The target is a transcriptional regulator from Alphaproteobacteria.

Target sequence: MNTAPPILDAIFHQPVRTRLSLLLYRGEPSFSQLKALLSITDGNLDAHLKKLGAVGYLHSRMVIEGRPHTVYCLSESGAAAFREYLDCLEAMCATASSQKLTDP

Starting minibinder sequence: MSEAAKIVIRFLEKHGPDSPEVKKIIEMLRKNPGLSPRKAILILLLGLDVLQEIYYGDAEEEEEIEEADKIQEKIGDDFVKAFYEIAALLQ

Here is the predicted structure of the unmutated complex.
């Protein structure tokens, strides 16, 4: 595992889903919070949430805070997979940033 | 032409040969025969960004996103391979 090239997980390495997954990893945002933070349409957000749900990476629950609404986070397996994705990115950055990158 | 530049060109020709933006990057690489591996990695990252913009542009609906996801999976595998091939030249 130590020197094998990582595989960029296509579930997470997608322009919208990278940012979406980070927000879900760090908290439990509502649909409206996600839409506002990502600046995307309802349909686009729903499609990406469906993709995460289909692979088992999404957890949701209803909360009551004034009105009933749904909050989202990564499932246990989703959080583990996202951590591994972040680790893969860190390994690539470490490789590219080694002291051997001295050429202009 | 440097070995690093050849790796980037091979990647770009496989995934985006018809794009005007990609063609300009390939032309620049061919005109720079002494391209260092460090600079090649930066150009590879630029190329990936351009390809993602091509395939995800304004993909809004589920089917558009699903189709682009399939393409991105193939691009991502090849990108990582190209990245580490160039990185090996830094050793």
């Amino acid at each position: 595992m130590n020197t094998a090239p990582p595989i960029l997980d296509a579930i997470f390495h997608q322009p919208v889903r990278t940012r979406l997954s980070l927000l879900l990893y760090r908290g439990e945002p509502s649909f409206s919070q996600l839409k506002a933070l990502l600046s995307i349409t309802d349909g686009n957000l729903d499609a990406h949430l469906k993709k995460l749900g289909a692979v088992g990476y999404l957890h949701s629950r209803m909360v009551i805070e004034g009105r009933p609404h749904t909050v989202y986070c990564l499932s246990e397996s989703g959080a583990a997979a996202f951590r591994e994705y972040l680790d893969c990115l860190e390994a690539m950055c470490a490789t590219a940033s080694s002291q051997k990158l001295t050429d202009p | 032409m440097s070995e690093a530049a050849k790796i980037v060109i091979r990647f770009l020709e496989k995934h985006g040969p018809d794009s005007p933006e990609v063609k300009k990057i390939i032309e620049m690489l061919r005109k720079n025969p002494g391209l260092s591996p460090r600079k090649a990695i930066l150009i590879l990252l630029l190329g990936l960004d351009v390809l993602q913009e091509i395939y995800y542009g304004d993909a809004e609906e589920e089917e558009e996103i699903e189709e682009a996801d399939k393409i991105q999976e193939k691009i991502g595998d090849d990108f990582v391979k190209a990245f580490y091939e160039i990185a090996a030249l830094l050793q």

All structures and effects on binding described here are computed, not measured.

## Variant 1: V80N+F83Y

V80N+F83Y is predicted to make the binder far superior to the starting design. Both swaps sit in binder helix 4. V80 rests against target P6 and L8, whereas N80 meets I7 and hydrogen bonds to the L8 backbone. Y83 keeps the phenylalanine's contact with target M92 and forms a hydrogen bond to T95. Pairing these polar groups plausibly helps, though neither swap is tested alone. Both carry forward, and this variant becomes the reference, the best design so far, on which the next is built and judged.

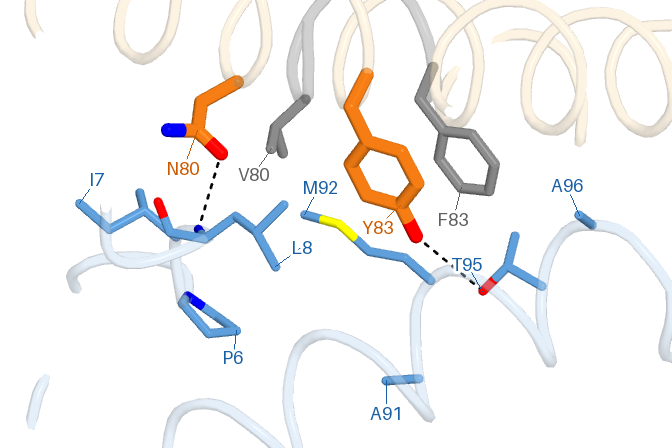
V80N+F83Y near target P6, I7, L8, M92 and T95, with old side chains in gray, new ones in orange and target residues in blue. The close-ups each come from a single predicted structure, whose polar contacts are dashed; the description keeps to bonds found in a majority of the models.

## Variant 2: G76I

G76I renders the binder far more potent in predicted binding. Glycine at this helix 4 position makes no steady contact, while isoleucine reaches target L8, A10 and H13. The added hydrophobic side chain probably fills a gap against this target loop. The swap joins the reference.

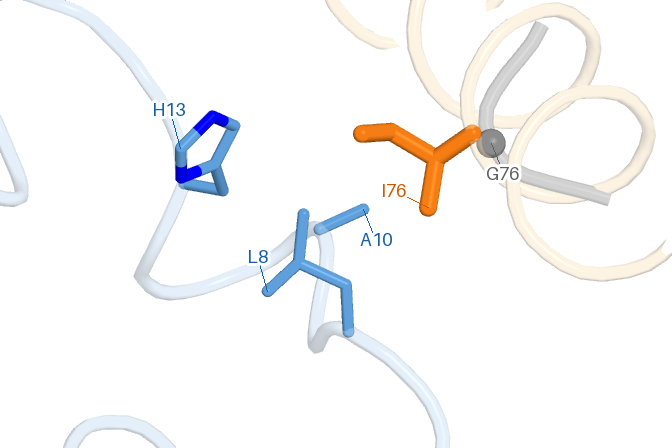
G76I with target L8, A10 and H13.

## Variant 3: N80W

Here N80W is examined, and modelled binding is greatly diminished. Tryptophan spreads across target P6, I7, L8, C88 and M92 but gives up asparagine's hydrogen bond to the L8 backbone. Binder I76 also loses target H13, and binder Y84 loses target P6. The large ring seems to gain its contacts at the expense of the surrounding fit, so N80 stays.

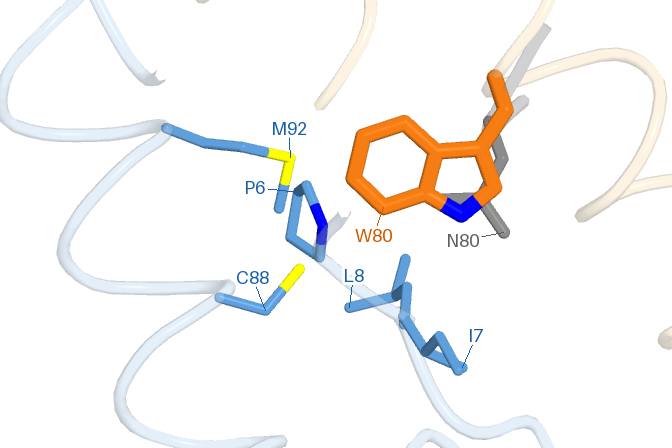
N80W with target P6, I7, L8, C88 and M92.

## Variant 4: Y84Q

Computed engagement of the target by the Y84Q variant is about unchanged. In helix 4, Y84 lies against target P5 and P6 and hydrogen bonds to the P6 backbone. Glutamine retains only P5, but binder Y83 picks up P6, which may compensate. The reference keeps Y84.

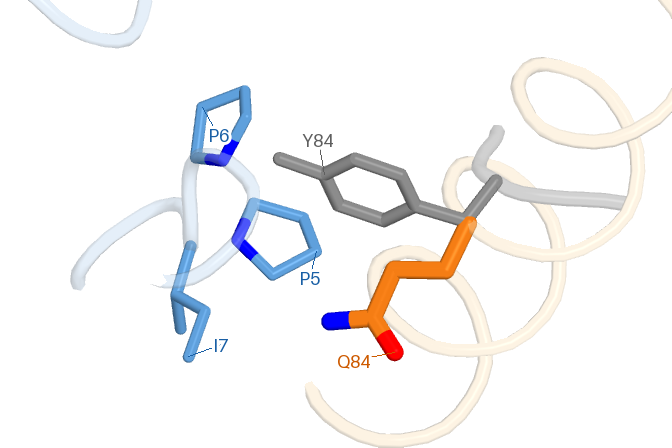
Y84Q beside target P5, P6 and I7.

## Variant 5: E61S+I76P

If we introduce E61S+I76P, we see much looser predicted binding. In the reference, binder loop residue E61 has no stable partner, while I76 covers target L8, A10 and H13. The variant cannot be placed reliably on the target, so its contacts are unknown. Proline lacks the backbone NH that a helix needs and may distort helix 4, but its effect is not separated from that of E61S. Neither swap is kept.

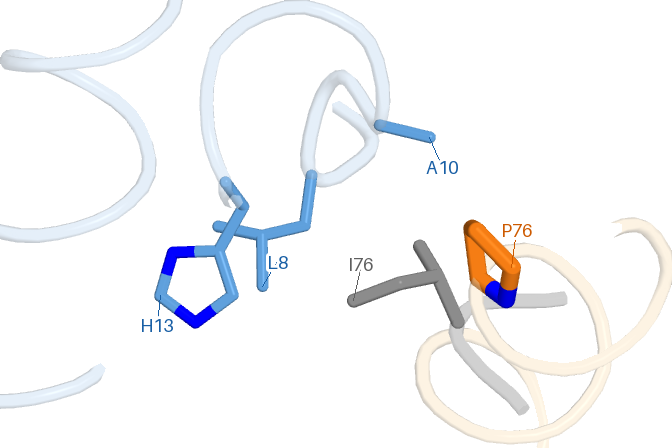
I76P with target L8, A10 and H13.

## Variant 6: I76W

I76W is expected to make the binder far inferior to the reference. Tryptophan still meets target L8, A10 and H13, and adds contact with D9 and a hydrogen bond to the L8 backbone. However, binder L48 loses target H13. The ring may be too bulky for a space that suits isoleucine, and I76 stays.

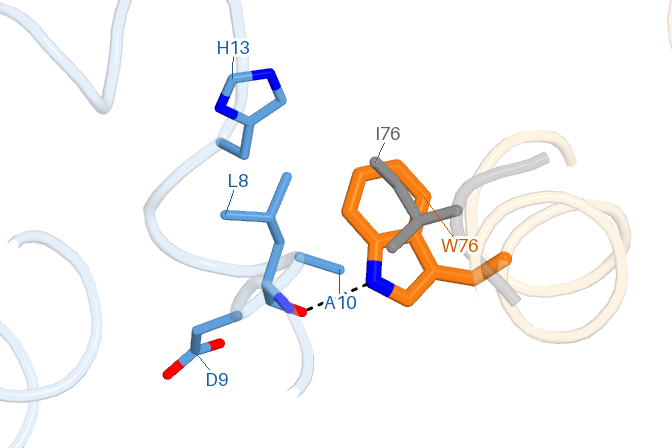
I76W with target L8, D9, A10 and H13.

## Variant 7: D69E

D69E renders the binder less potent in modelled binding. From helix 4, D69 forms salt bridges with target R17 and K51, while E69 holds only R17. Binder E62 also ends up near the like charge of target D46. Since the swap preserves charge, the extra methylene probably positions the carboxylate less well. D69 is retained.

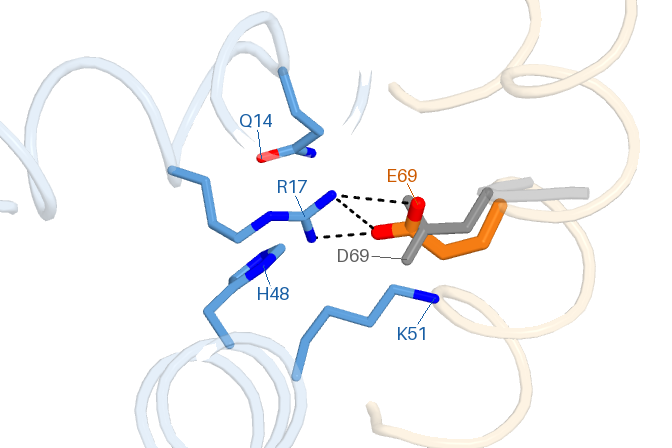
D69E among target Q14, R17, H48 and K51.

## Variant 8: N80Y+Y84Q

Here the swaps are N80Y+Y84Q, and predicted binding is diminished. Y80 sits against target P5 and P6 instead of I7 and L8, losing the backbone hydrogen bond, and Q84 only grazes P5. Binder I76 again loses target H13. Because Y84Q alone is about neutral, N80Y is the likely cause, echoing the other aromatic tried at position 80. Both swaps are dropped.

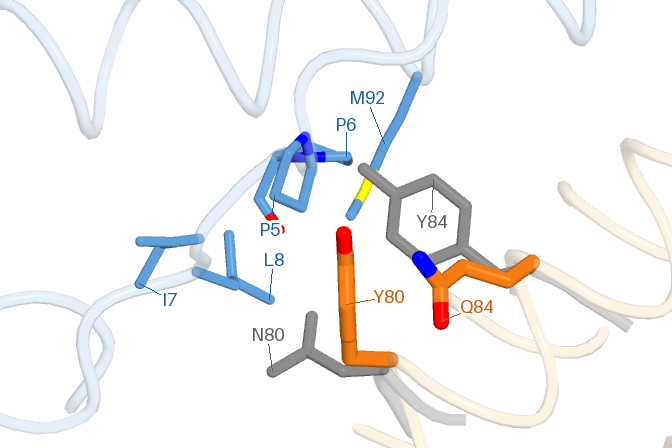
N80Y+Y84Q with target P5, P6, I7, L8 and M92.

## Variant 9: E61D

Engagement of the target by the E61D variant is predicted to stay much the same. This binder loop position goes from no lasting contact to brushing target A47. Binder E60 gains a hydrogen bond to target T41 and binder E66 a salt bridge to target K51, while binder E62 leaves A47. These shifts bring no clear benefit, and E61 stays.

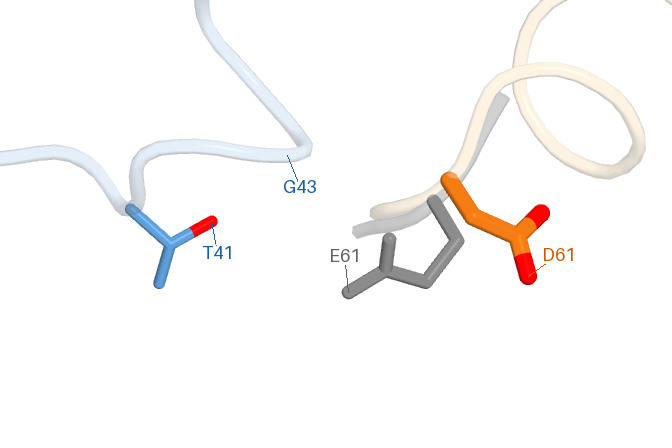
E61D near target T41 and G43.

## Variant 10: F79I

With F79I, we see much looser computed binding. The F79 ring extends from helix 4 to both target L8, in a loop, and M92, in a helix. Isoleucine holds neither, and although binder L45 picks up M92, that does not make up the loss. Hydrophobicity without the ring's reach appears insufficient here, so F79 stays.

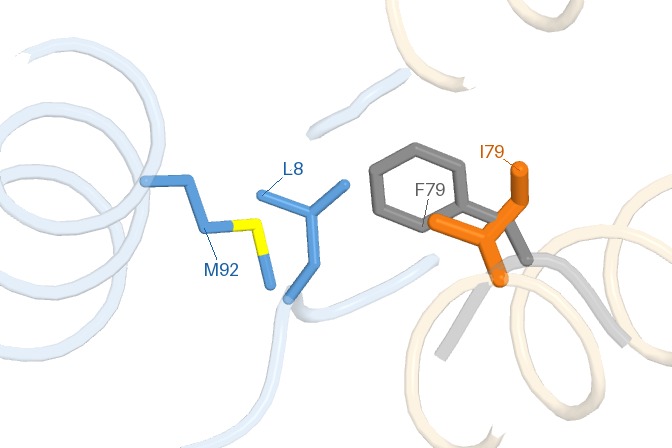
F79I with target L8 and M92.

## Variant 11: Q72N

Q72N is predicted to make the binder superior to the reference. Both glutamine and asparagine at this helix 4 position hydrogen bond to the backbone of target H13, so the contacts do not explain the gain. One possibility is that the shorter side chain gives up less freedom in making the bond. N72 carries forward in the new reference.

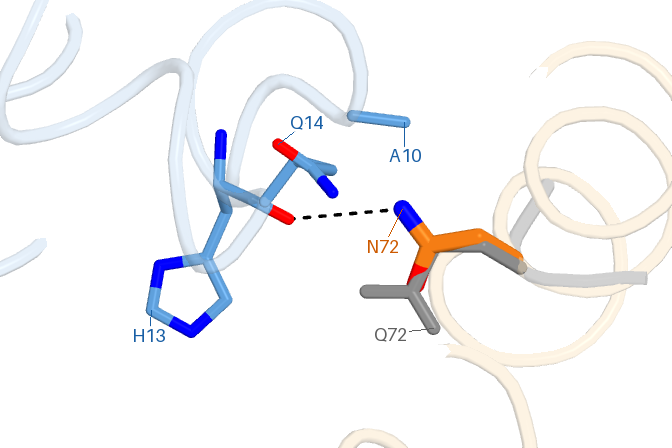
Q72N beside target A10, H13 and Q14.

## Variant 12: E66D

E66D leaves the binder about equally potent in predicted binding. E66, in helix 4, has no steady partner in the reference, whereas D66 forms a salt bridge with target K51. Such pairs often yield little near a protein's surface, where water already stabilizes both charges, and that may apply here. The swap is not kept.

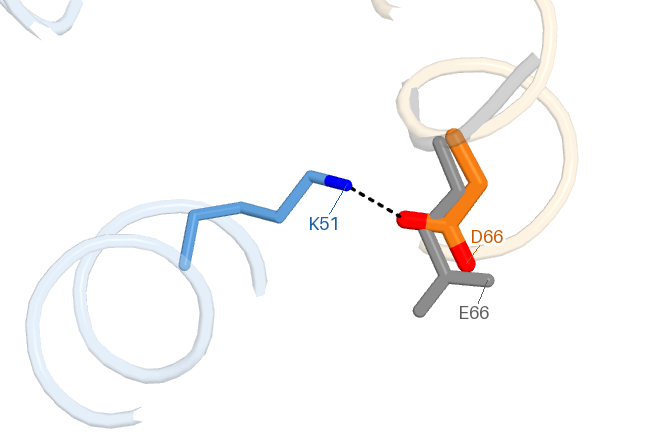
E66D with target K51.

## Variant 13: D18K

Here D18K is examined, and modelled binding is essentially unaffected. Position 18 lies in a binder loop and makes no persistent target contact with either side chain. The reversed charge is probably too distant to matter, and D18 stays.

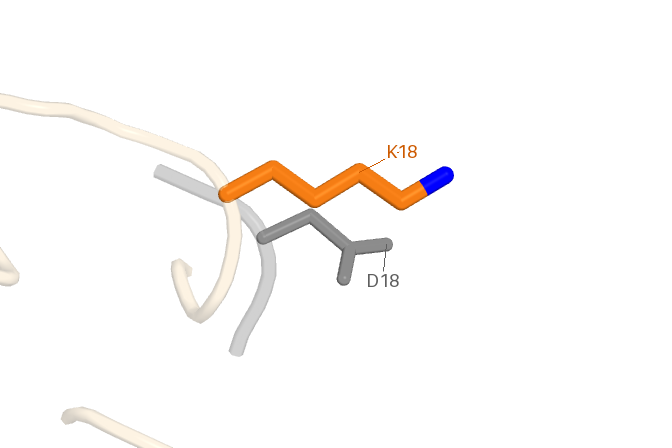
D18K, with no target residue near enough to be drawn.

## Variant 14: L45P

Predicted engagement of the target wanes with L45P. L45, in binder helix 3, only skims target C93, and proline loses even that. Binder R38 also loses its hydrogen bond to the target T95 backbone, and binder L48 parts from target H13. Losses spread along helix 3 suggest that proline disturbs the helix itself. The reference keeps L45.

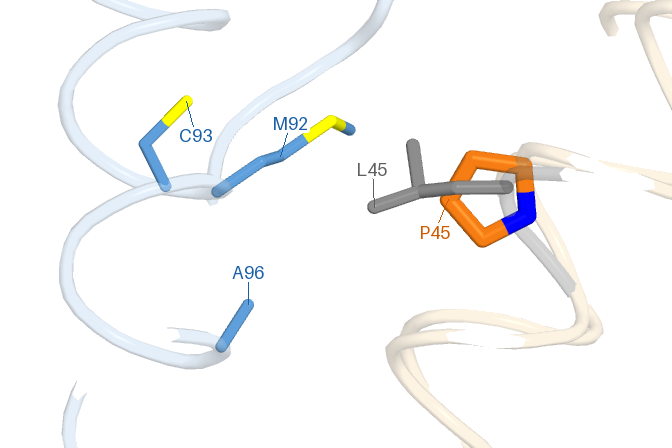
L45P near target M92, C93 and A96.

## Variant 15: L45I

If we introduce L45I, computed binding holds roughly steady. Isoleucine settles against target M92 and C93, a fuller contact than leucine makes, while binder R38 loses its hydrogen bond to target S98. Taken with L45P, this suggests that an intact helix matters more here than extra contact. The swap is not adopted.

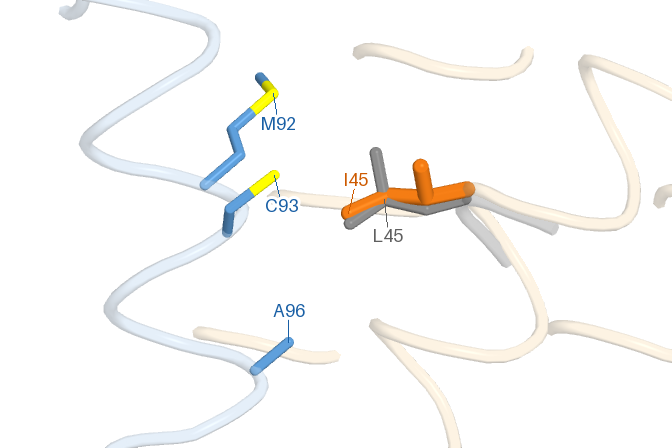
L45I near target M92, C93 and A96.

## Variant 16: I65V+Y84E

I65V+Y84E is expected to leave the binder on par with the reference. In helix 4, I65 contacts target N44 and H48, and the smaller valine contacts N44 and A47. E84 keeps target P5 but loses P6, which binder Y83 takes up, as it does with Y84Q. The backbone of binder E60 gains hydrogen bonds to target T41 and N44. Both swaps seem tolerated, though opposing effects could cancel, and neither is kept.

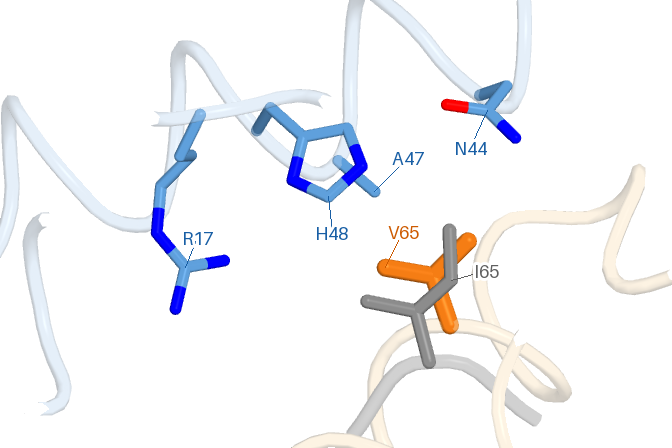
I65V among target R17, N44, A47 and H48.

## Variant 17: L42Y

L42Y renders the binder neither clearly more nor less potent in modelled binding. Leucine and tyrosine at this helix 3 position both make only glancing contact with target A96, so the ring apparently finds nothing further to cover. Binder R38 loses its hydrogen bond to target S98, again without evident cost. L42 stays.

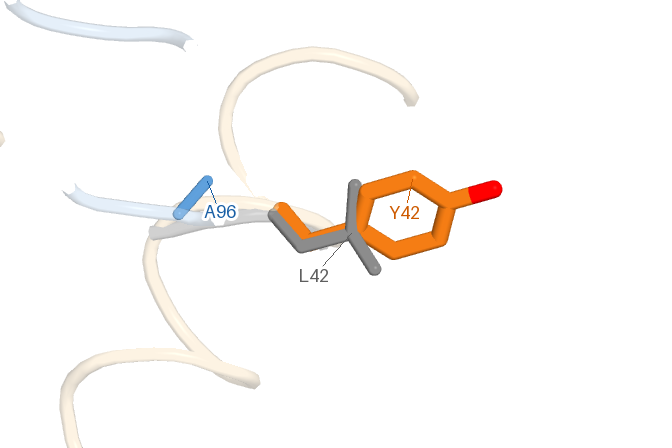
L42Y beside target A96.

## Variant 18: L48I+N72Y

Here the swaps are L48I+N72Y, and predicted binding is greatly diminished. L48, in helix 3, leans on target H13, which I48 scarcely reaches. Y72 keeps a hydrogen bond to the H13 backbone, but binder I76 loses its contact with that residue. Poorer packing around H13 is a plausible cause, though it cannot be assigned to either swap. Both are dropped.

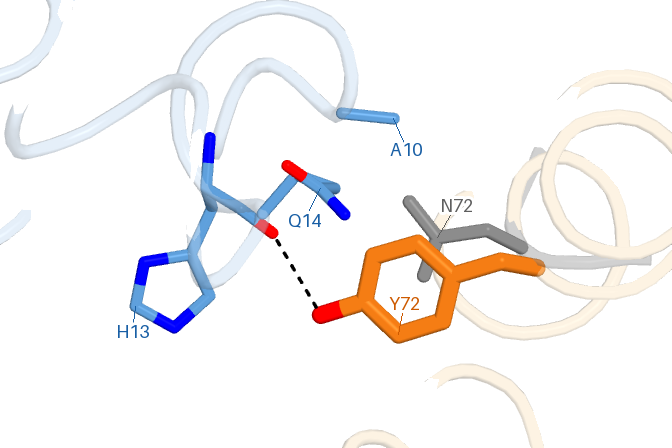
N72Y with target A10, H13 and Q14.

## Variant 19: L48R

Computed engagement of the target falls sharply with L48R. Arginine keeps leucine's contact with target H13 and adds a hydrogen bond to it, so the contacts alone do not account for the drop. Partly burying a long, charged side chain in leucine's place may cost more than the bond returns. L48 stays.

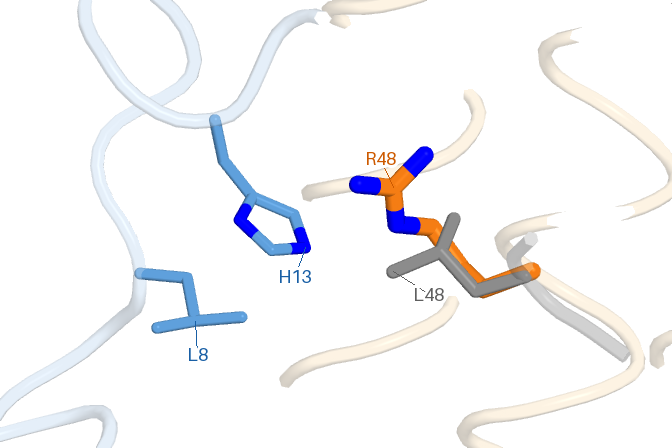
L48R with target L8 and H13.

## The resulting design and what the target favors

The best design overall is variant 11, which carries Q72N+G76I+V80N+F83Y and is predicted to bind far better than the starting design.

Final sequence: MSEAAKIVIRFLEKHGPDSPEVKKIIEMLRKNPGLSPRKAILILLLGLDVLQEIYYGDAEEEEEIEEADKINEKIIDDFNKAYYEIAALLQ

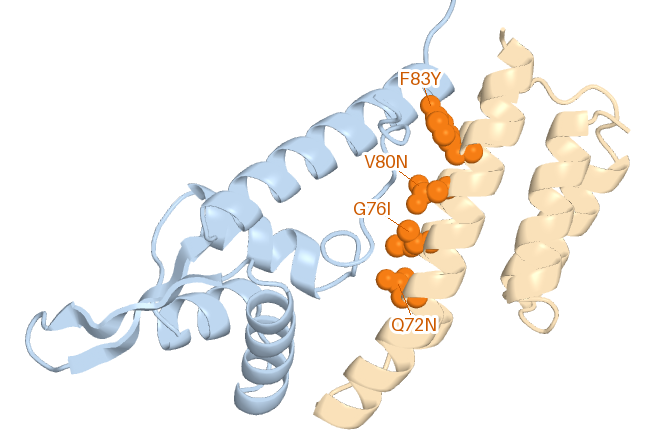
The whole final complex, with the target in pale blue, the binder in pale orange and the side chains changed by Q72N+G76I+V80N+F83Y as orange spheres.

The predictions favor a binder whose helix 4 fits closely along the target loop from I7 to H13 and reaches the helix bearing M92 and T95. Hydrophobic side chains of suitable size carry much of this fit: binder I76 against target L8, A10 and H13, binder F79 spanning target L8 and M92, and, from helix 3, binder L48 against target H13.

The favored polar partners are mostly short. Binder N72 and N80 hydrogen bond to the target backbone at H13 and L8, respectively, and aspartate is preferred over glutamate at binder position 69, opposite target R17. Binder Y83 combines contact with target M92 and a hydrogen bond to T95, although its benefit is seen only together with N80. The swaps tried at binder positions 18, 42, 65, 66 and 84 appear to matter little, as do E61D and L45I.

The predictions argue against proline in the contacting helices, large aromatics at binder positions 76 and 80, a shorter branched side chain at 79 and arginine at 48. Tyrosine at 72 is also suspect, though it is not tested alone. Several variants add a hydrogen bond or salt bridge without any predicted gain, so preserving the close fit around target L8 and H13 looks more valuable than adding contacts.